Designing a nanobody against ribonuclease VapC

The target was ribonuclease VapC from the DPANN group of archaea, and the binder was a nanobody, a single antibody domain with three binding loops, CDR1 to CDR3.

Target sequence: MILLDTDIFIDHLRNVKSALDFFESLQQRDDVFFSAITEAELIAGSENNDPEKKEVLLHFLFCWNKIEVTNPIAVLAGDLKRKYNFLLPDAIIAATALHNNMEILTRNLKDFKKIKGLIVKAPY

Starting nanobody: QVKLEESGGGLVQAGGSLRLSCAASGSTSGIGAMGWFRQAPGKEREFVADILLDIGSTYYADSVKGRFTIYRDNYKNTVYLQMNSLKPEDTAVYYCNAKIQGRKKEYWGQGTQVTVSS

Folding the sequences together gives this model.
């Protein structure tokens, strides 16, 4: 089971070739996840003032499994933020992966590797 | 198991309207999107419209924008396709489609015929 960080989705939205190829490689998998906080970060982009672009983004995210920020995840995220001095969205993503025994795929290996017990890999 | 049952097809004159219905039954709790595809004789099946059931976000093929409206009955496991200003080019078998978020498996109805005469 893999959890995708927000930066991978941003690369895809910017048509970065390695991200396009990476998402294509995931077409046969049912175990690809993202956090609801990633959805919030992506929707907050100013391009989504265009309703058609927002609808396209939401339909793309429907291809992948979304994990809600539940109370256990939120509590763990608060602990991680305090302990490792993370930004809250990163703390939520890390907490999601730990709570659900997932690997994180991110370009931000340095920050996530600080967390004991977390498996972190680059996607490309 | 998910079963999709379409209804509301028929024969209509150009400029007319029809409303298609698709009722989902069985193990429906995981369904996150429903929609419609169509297939004219000798052509490939093509996307028409869908709706994300959680938030009501809709998406339409360019050929039907402004003429067709997809919506869900929140009280029933049913989606509708209101088809207005019908053209002979809309003649096809219309198939209901359902998906679970993050899953590659899709569910299909058996189809309902729509015939638009000039």
């Amino acid at each position: 089971m893999i959890l995708l960080d927000t930066d991978i989705f941003i690369d895809h939205l910017r048509n970065v070739k390695s991200a396009l190829d990476f998402f294509e490689s995931l077409q046969q998998r049912d175990d690809v996840f993202f956090s609801a906080i990633t959805e919030a970060e992506l929707i907050a982009g100013s391009e989504n003032n265009d309703p058609e672009k927002k609808e396209v983004l939401l339909h793309f995210l429907f291809c992948w499994n979304k994990i809600e920020v539940t109370n256990p995840i939120a509590v763990l995220a608060g602990d991680l933020k305090r302990k490792y001095n993370f930004l809250l969205p990163d703390a939520i993503i890390a907490a999601t992966a730990l709570h659900n025994n997932m690997e994180i795929l991110t370009r931000n290996l340095k920050d996530f590797k600080k967390i004991k017990g977390l498996i972190v890999k680059a996607p490309y | 198991q998910v079963k999709l049952e379409e209804s509301g097809g028929g024969l209509v004159q150009a400029g007319g309207s029809l409303r298609l219905s698709c009722a989902a039954s069985g193990s429906t709790s995981g369904i996150g999107a429903m929609g419609w595809f169509r297939q004219a004789p000798g052509k490939e099946r093509e996307f028409v419209a869908d709706i994300l059931l959680d938030i009501g976000s809709t998406y339409y093929a360019d050929s039907v924008k402004g003429r067709f409206t997809i919506y869900r009955d929140n009280y029933k496991n049913t989606v509708y396709l209101q088809m207005n200003s019908l053209k002979p080019e809309d003649t096809a078998v219309y198939y209901c489609n359902a998906k679970i978020q993050g899953r590659k498996k899709e569910y299909w109805g058996q189809g309902t015929q729509v015939t638009v005469s000039s």

The site comprised a target helix carrying Leu58, His59 and Phe62, the segment just after it, and a loop around Asp30. Initially, the nanobody's CDR2 lay against the helix, Ala33 of CDR1 touched target Phe62, and CDR3 reached from that ring to the loop. Numbering is sequential along each chain, not by an antibody convention.

All structures, and all gains and losses in binding, were computational estimates rather than measurements. Each design was compared with its parent sequence, the best found up to that point.

1. With threonine in place of Gly32, asparagine in place of Asp50 and lysine in place of Arg103, the nanobody was predicted to bind far more weakly. Thr32 in CDR1 rested on target Phe62, and Lys103 in CDR3 hydrogen-bonded to target Asp30 and Asn65. In CDR2, position 50 lost its hydrogen bond to target His59, while Ser57 gained bonds to that histidine. These contacts did not explain the decline, and the starting sequence remained the parent.

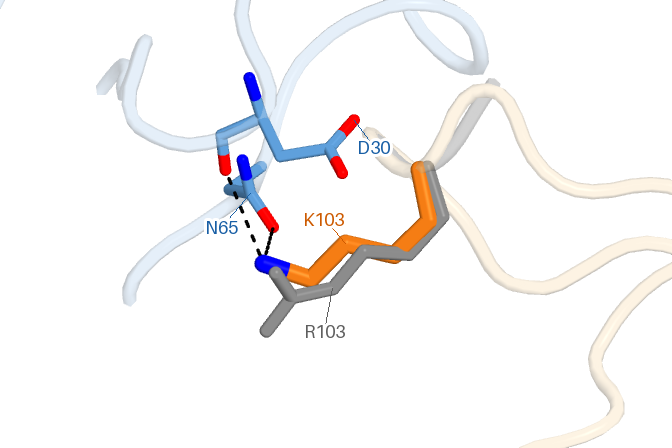
Lysine (orange) in place of binder Arg103 (gray), with target Asp30 and Asn65 (blue). Each close-up shows one of several predicted models, with close polar atoms joined by dashes; only those that persist from model to model count as bonds in the text.

2. Leucine in place of Tyr59, lysine in place of Arg103 and isoleucine in place of Lys104 improved predicted binding. Binder Lys104 had leaned on target Gln27, whereas Ile104 lay along target Gln28, Arg29 and Asp30, keeping the backbone hydrogen bond to Asp30. Its branched hydrocarbon may have suited the nonpolar parts of that loop. Binder Lys103 again added hydrogen bonds to target Asn65 and the Asp30 backbone. In CDR2, the smaller Leu59 still touched target Val56 and His59, while Ser57 and Thr58 gained bonds to target Glu55, and Ser57 also to His59. No single mutation could be credited, and all three entered the parent sequence.

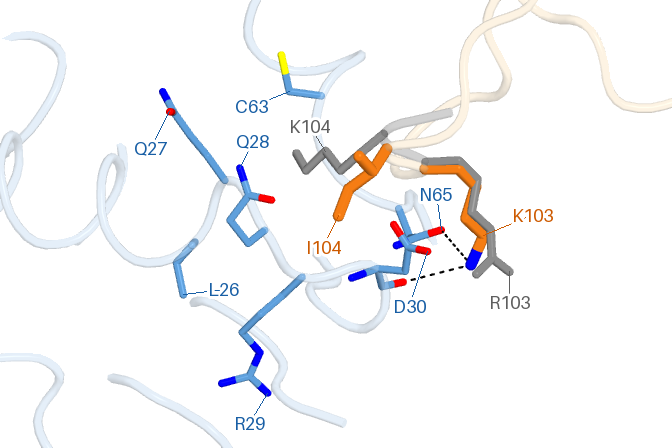
Isoleucine in place of binder Lys104 and lysine in place of Arg103, with target Gln27 to Asp30 and Asn65.

3. Alanine in place of Gly102 and leucine in place of Ile104 were strongly disfavored by the calculation. Binder Ala102 kept the backbone hydrogen bond with target Phe62 but exchanged the one to Asn65 for packing against Trp64 and Asn65. Binder Leu104 only grazed the loop, and Gln101 and Lys103 lost bonds to the target backbone. An added methyl group, different branching or both may have displaced CDR3.

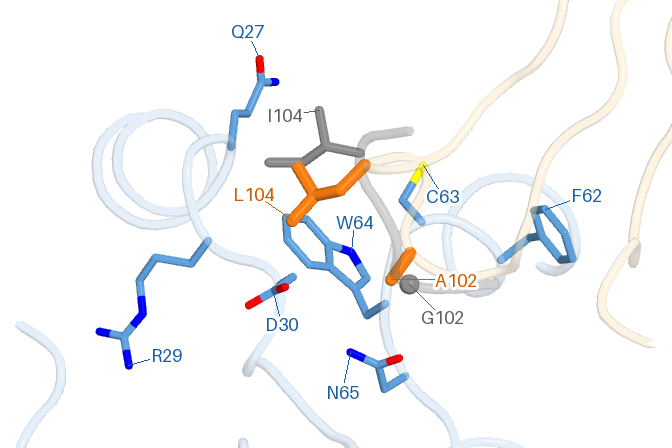
Alanine in place of binder Gly102 and leucine in place of Ile104, with target Asp30, Phe62 and Asn65.

4. A design with arginine in place of Gln101, serine in place of Ile104 and arginine in place of Lys105 was predicted to bind worse. Binder Arg101 lacked glutamine's hydrogen bond to the target Trp64 backbone and brought a positive charge near target Lys66, a likely repulsion. The small Ser104 scarcely reached target Asp30, and CDR3 lost its bonds to target Asn65. Binder position 105 had no lasting contact before or after.

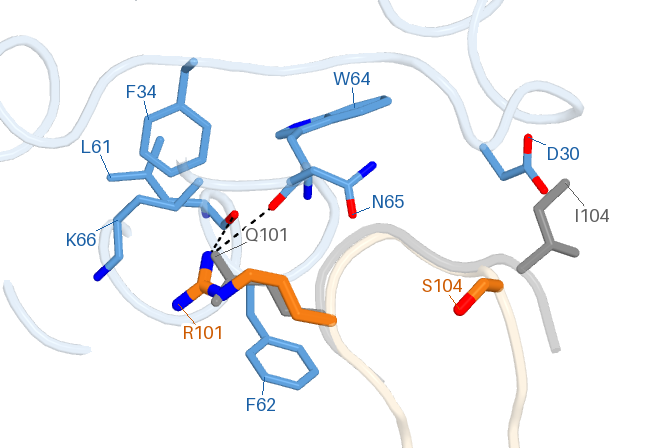
Arginine in place of binder Gln101 and serine in place of Ile104, with target Asp30, Trp64 and Lys66.

5. Leucine in place of Gly102 and threonine in place of Ile104 greatly reduced predicted binding. Binder Leu102 touched target Asn65 but made neither of glycine's backbone hydrogen bonds, and Thr104 had no steady hold on the loop. As in design 3, binder Gln101 and Lys103 also lost bonds, suggesting that the disturbance spread along CDR3.

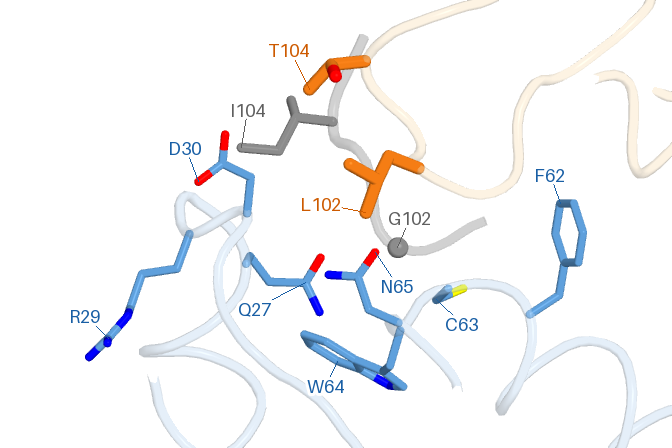
Leucine in place of binder Gly102 and threonine in place of Ile104, with target Asp30, Phe62 and Asn65.

6. With serine in place of Ala33, aspartate in place of Ser57 and isoleucine in place of Leu59, predicted binding fell sharply. The nanobody could not be placed reliably, so only the parent's contacts offered clues. There, binder Ala33 touched target Phe62, Leu59 rested on the helix, and Ser57 hydrogen-bonded to target Glu55, whose negative charge might repel an aspartate.

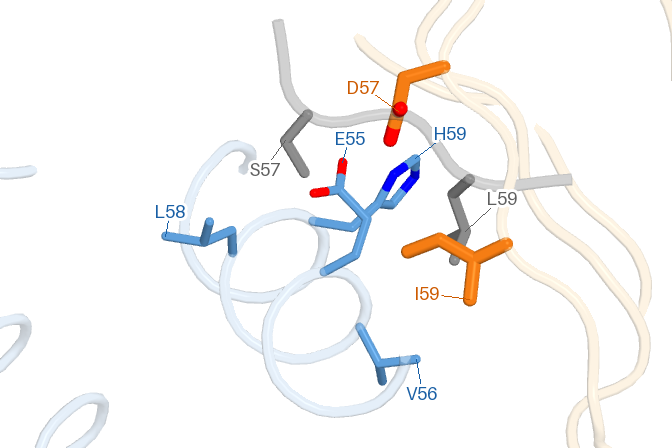
Isoleucine in place of binder Leu59 and aspartate in place of Ser57, with target Glu55, Val56 and His59.

7. Arginine in place of Asp50, methionine in place of Leu52 and histidine in place of Leu59 gave a design predicted to bind much worse. All three original CDR2 residues had contacted target His59. Reshaping them together may have spoiled the fit around it, but no dependable model of the complex emerged.

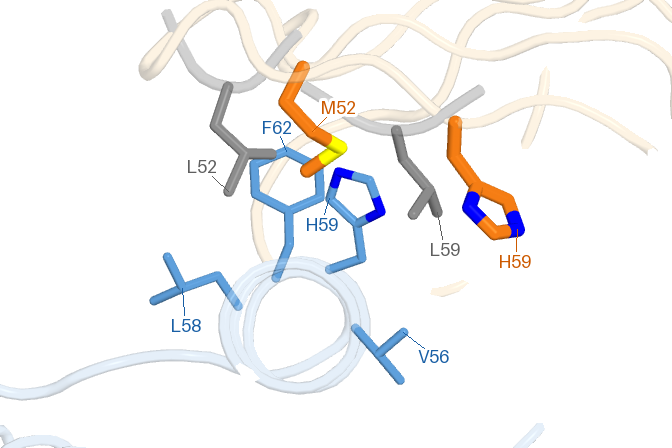
Methionine in place of binder Leu52 and histidine in place of Leu59, with target Val56, Leu58, His59 and Phe62.

8. Valine in place of Asp50, aspartate in place of Ser57 and valine in place of Ile104 were heavily disfavored by the calculation. The new contacts were uncertain. Binder Asp57 again risked repelling target Glu55, and Val104 offered the target loop one carbon fewer than isoleucine.

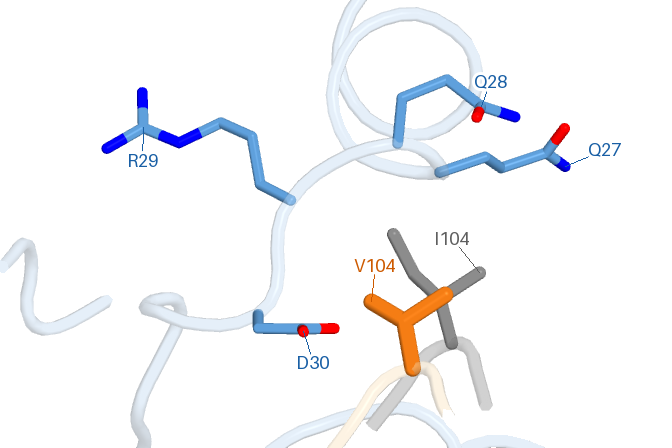
Valine in place of binder Ile104, overlaid on the parent's pose, with target Gln27 to Asp30.

9. With glycine in place of Leu52, arginine in place of Thr58 and proline in place of Ile100, the nanobody was predicted to bind far more weakly. Its position was unresolved. Glycine removed a side chain that had spanned target Leu58, His59 and Phe62, plausibly leaving a gap. Binder Thr58 had bonded to target Glu55 through its backbone, and although Ile100 had hardly touched the target, proline could have bent CDR3.

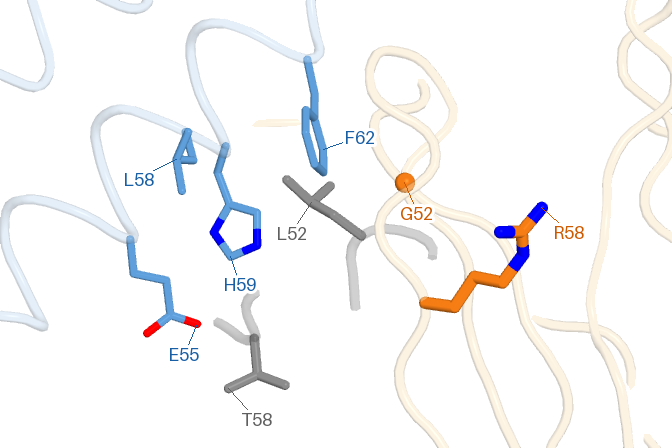
Glycine in place of binder Leu52 and arginine in place of Thr58, with target Glu55, Leu58, His59 and Phe62.

10. Asparagine in place of Asp50 and aspartate in place of Gly102 reduced predicted binding steeply, leaving no trustworthy geometry. Binder Asp50 had bonded to target His59, and Gly102 to target Phe62 and Asn65. Glycine's close approach to the target backbone probably left little room for a side chain.

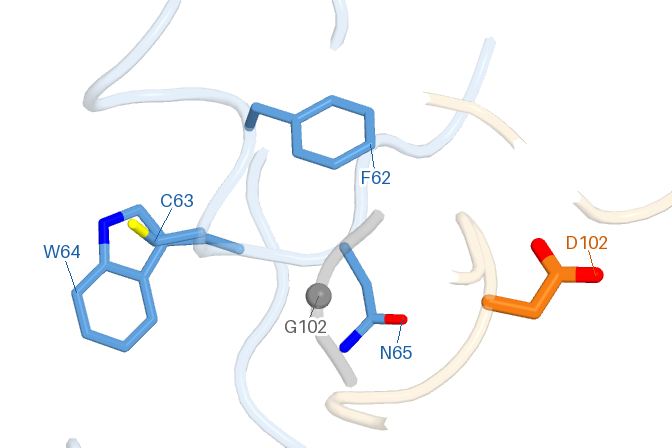
Aspartate in place of binder Gly102, overlaid on the parent's pose, with target Phe62 to Asn65.

11. A design carrying tyrosine in place of Leu52, leucine in place of Ile55 and tyrosine in place of Lys103 was predicted to bind far worse. Binder Leu52 and Ile55 had both touched target Leu58, while Lys103 had bridged target Asp30 and Asn65. Bulky rings may have fitted poorly, although the model was too uncertain to show this.

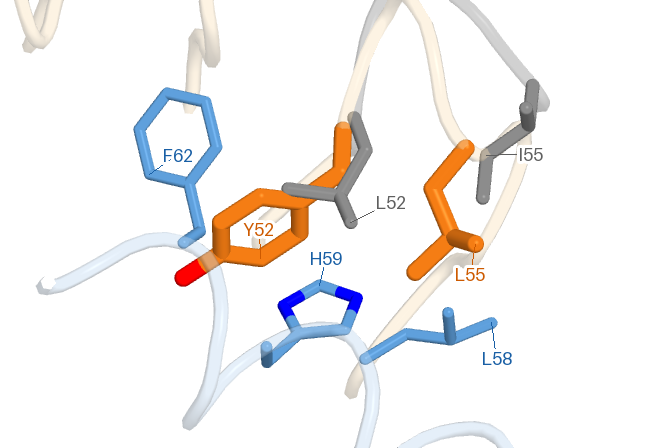
Tyrosines in place of binder Leu52 and Lys103 and leucine in place of Ile55, overlaid on the parent's pose, with target Leu58, His59 and Phe62.

12. With threonine in place of Asp50 and arginine in place of Lys99, the nanobody was predicted to bind more tightly. In CDR3, the parent's Lys99 had only brushed target Phe62, whereas Arg99 packed against it, perhaps because arginine's flat, charged end suits aromatic rings. Binder Thr50 gave up the hydrogen bond to target His59, so that bond appeared dispensable here. Neither mutation was tested alone, and both joined the parent sequence.

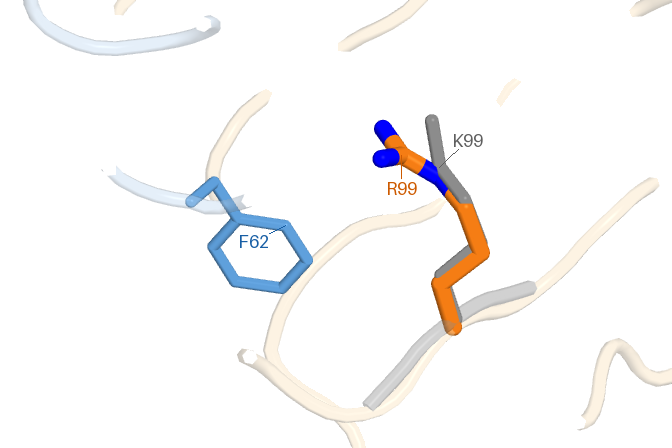
Arginine in place of binder Lys99, with target Phe62.

13. Threonine in place of Gly32, glutamine in place of Thr50 and alanine in place of Leu52 were strongly disfavored by the calculation, which found no reliable placement. Binder Gly32 and Thr50 had made only glancing contacts. Shortening Leu52, as in design 9, probably sacrificed hydrophobic packing on the target helix.

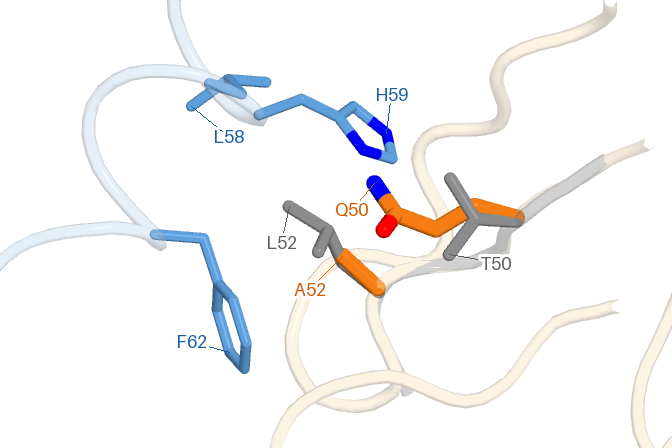
Alanine in place of binder Leu52 and glutamine in place of Thr50, overlaid on the parent's pose, with target Leu58, His59 and Phe62.

14. Tyrosine in place of Leu59 and serine in place of Ile104 greatly reduced predicted binding and left the interface undefined. Binder Leu59 had rested on target Glu55, Val56 and His59. Since the starting design had accommodated tyrosine there, lost loop packing at position 104 was a plausible cause, though either mutation could have contributed.

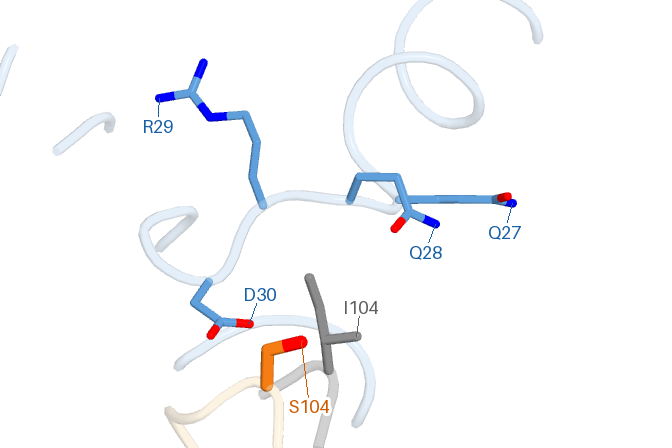
Serine in place of binder Ile104, overlaid on the parent's pose, with target Gln27 to Asp30.

15. Methionine in place of Gly32, valine in place of Arg99 and histidine in place of Gly102 produced a design predicted to bind much more weakly. All three binder positions had bordered target Phe62. No clear arrangement emerged, but replacing both glycines may have crowded that ring, while valine lacked arginine's reach.

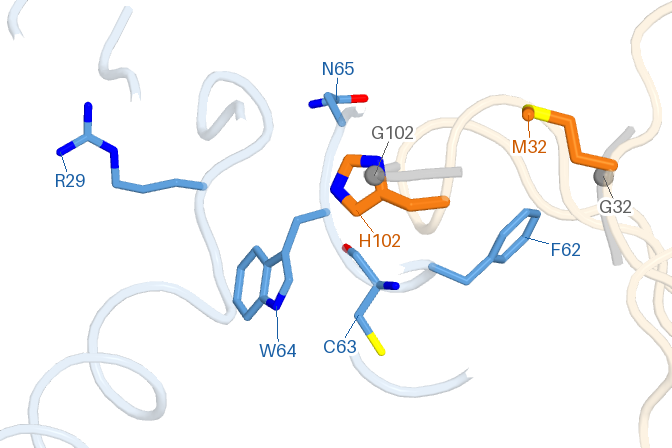
Histidine in place of binder Gly102 and methionine in place of Gly32, with target Arg29 and Phe62 to Asn65.

16. With histidine in place of Leu59 and asparagine in place of Gly102, predicted binding was far worse, and the contacts could not be trusted. Histidine put a polar ring where leucine had met target Val56, and asparagine may have obstructed the backbone pairing with target Phe62.

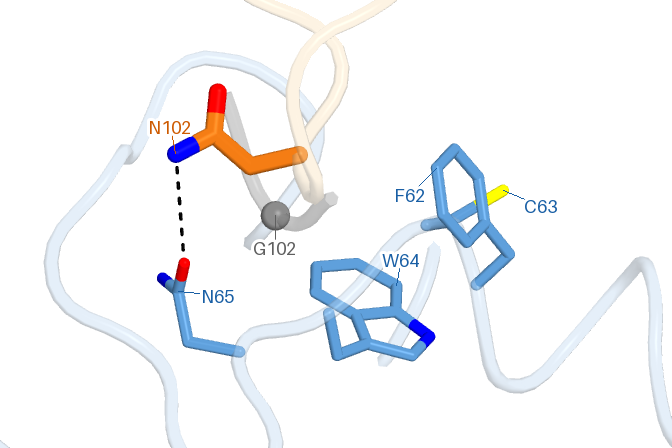
Asparagine in place of binder Gly102, with target Phe62 to Asn65.

The best overall was design 12, which had a confidently modelled interface and was predicted to bind far better than the start. It carried threonine in place of Asp50, leucine in place of Tyr59, arginine in place of Lys99, lysine in place of Arg103 and isoleucine in place of Lys104.

Final sequence: QVKLEESGGGLVQAGGSLRLSCAASGSTSGIGAMGWFRQAPGKEREFVATILLDIGSTLYADSVKGRFTIYRDNYKNTVYLQMNSLKPEDTAVYYCNARIQGKIKEYWGQGTQVTVSS

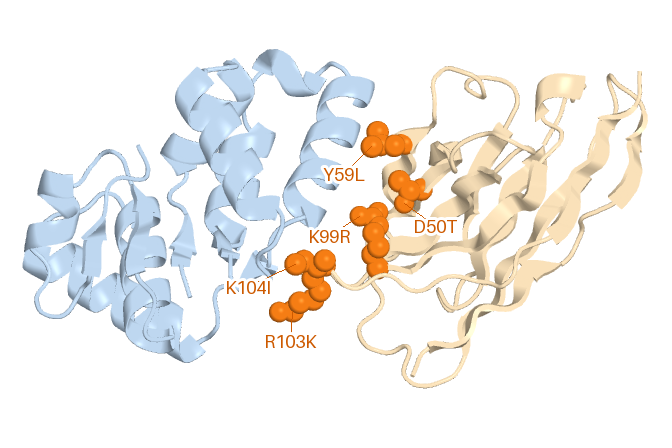
The final complex, with the target pale blue, the binder pale orange and side chains differing from the start as orange spheres.

The predictions favored a binder that surrounded target Phe62 with a small Ala33, a hydrophobic Leu52, a long Arg99 and a neutral Gln101 that also hydrogen-bonded to the target backbone. Along the helix, they favored aliphatic binder residues at 55 and 59, a small hydrogen-bonding serine at 57, and framework Lys65 in a salt bridge with target Glu52. In CDR3, they favored Gly102 for backbone pairing, Lys103 between target Asp30 and Asn65, and the branched Ile104 against the loop.

They disfavored every design that gave binder position 102 a side chain, replaced Leu52 or Ile104, put aspartate beside target Glu55, or brought arginine near target Lys66. Because mutations always came in groups, these preferences remained inferences about each position.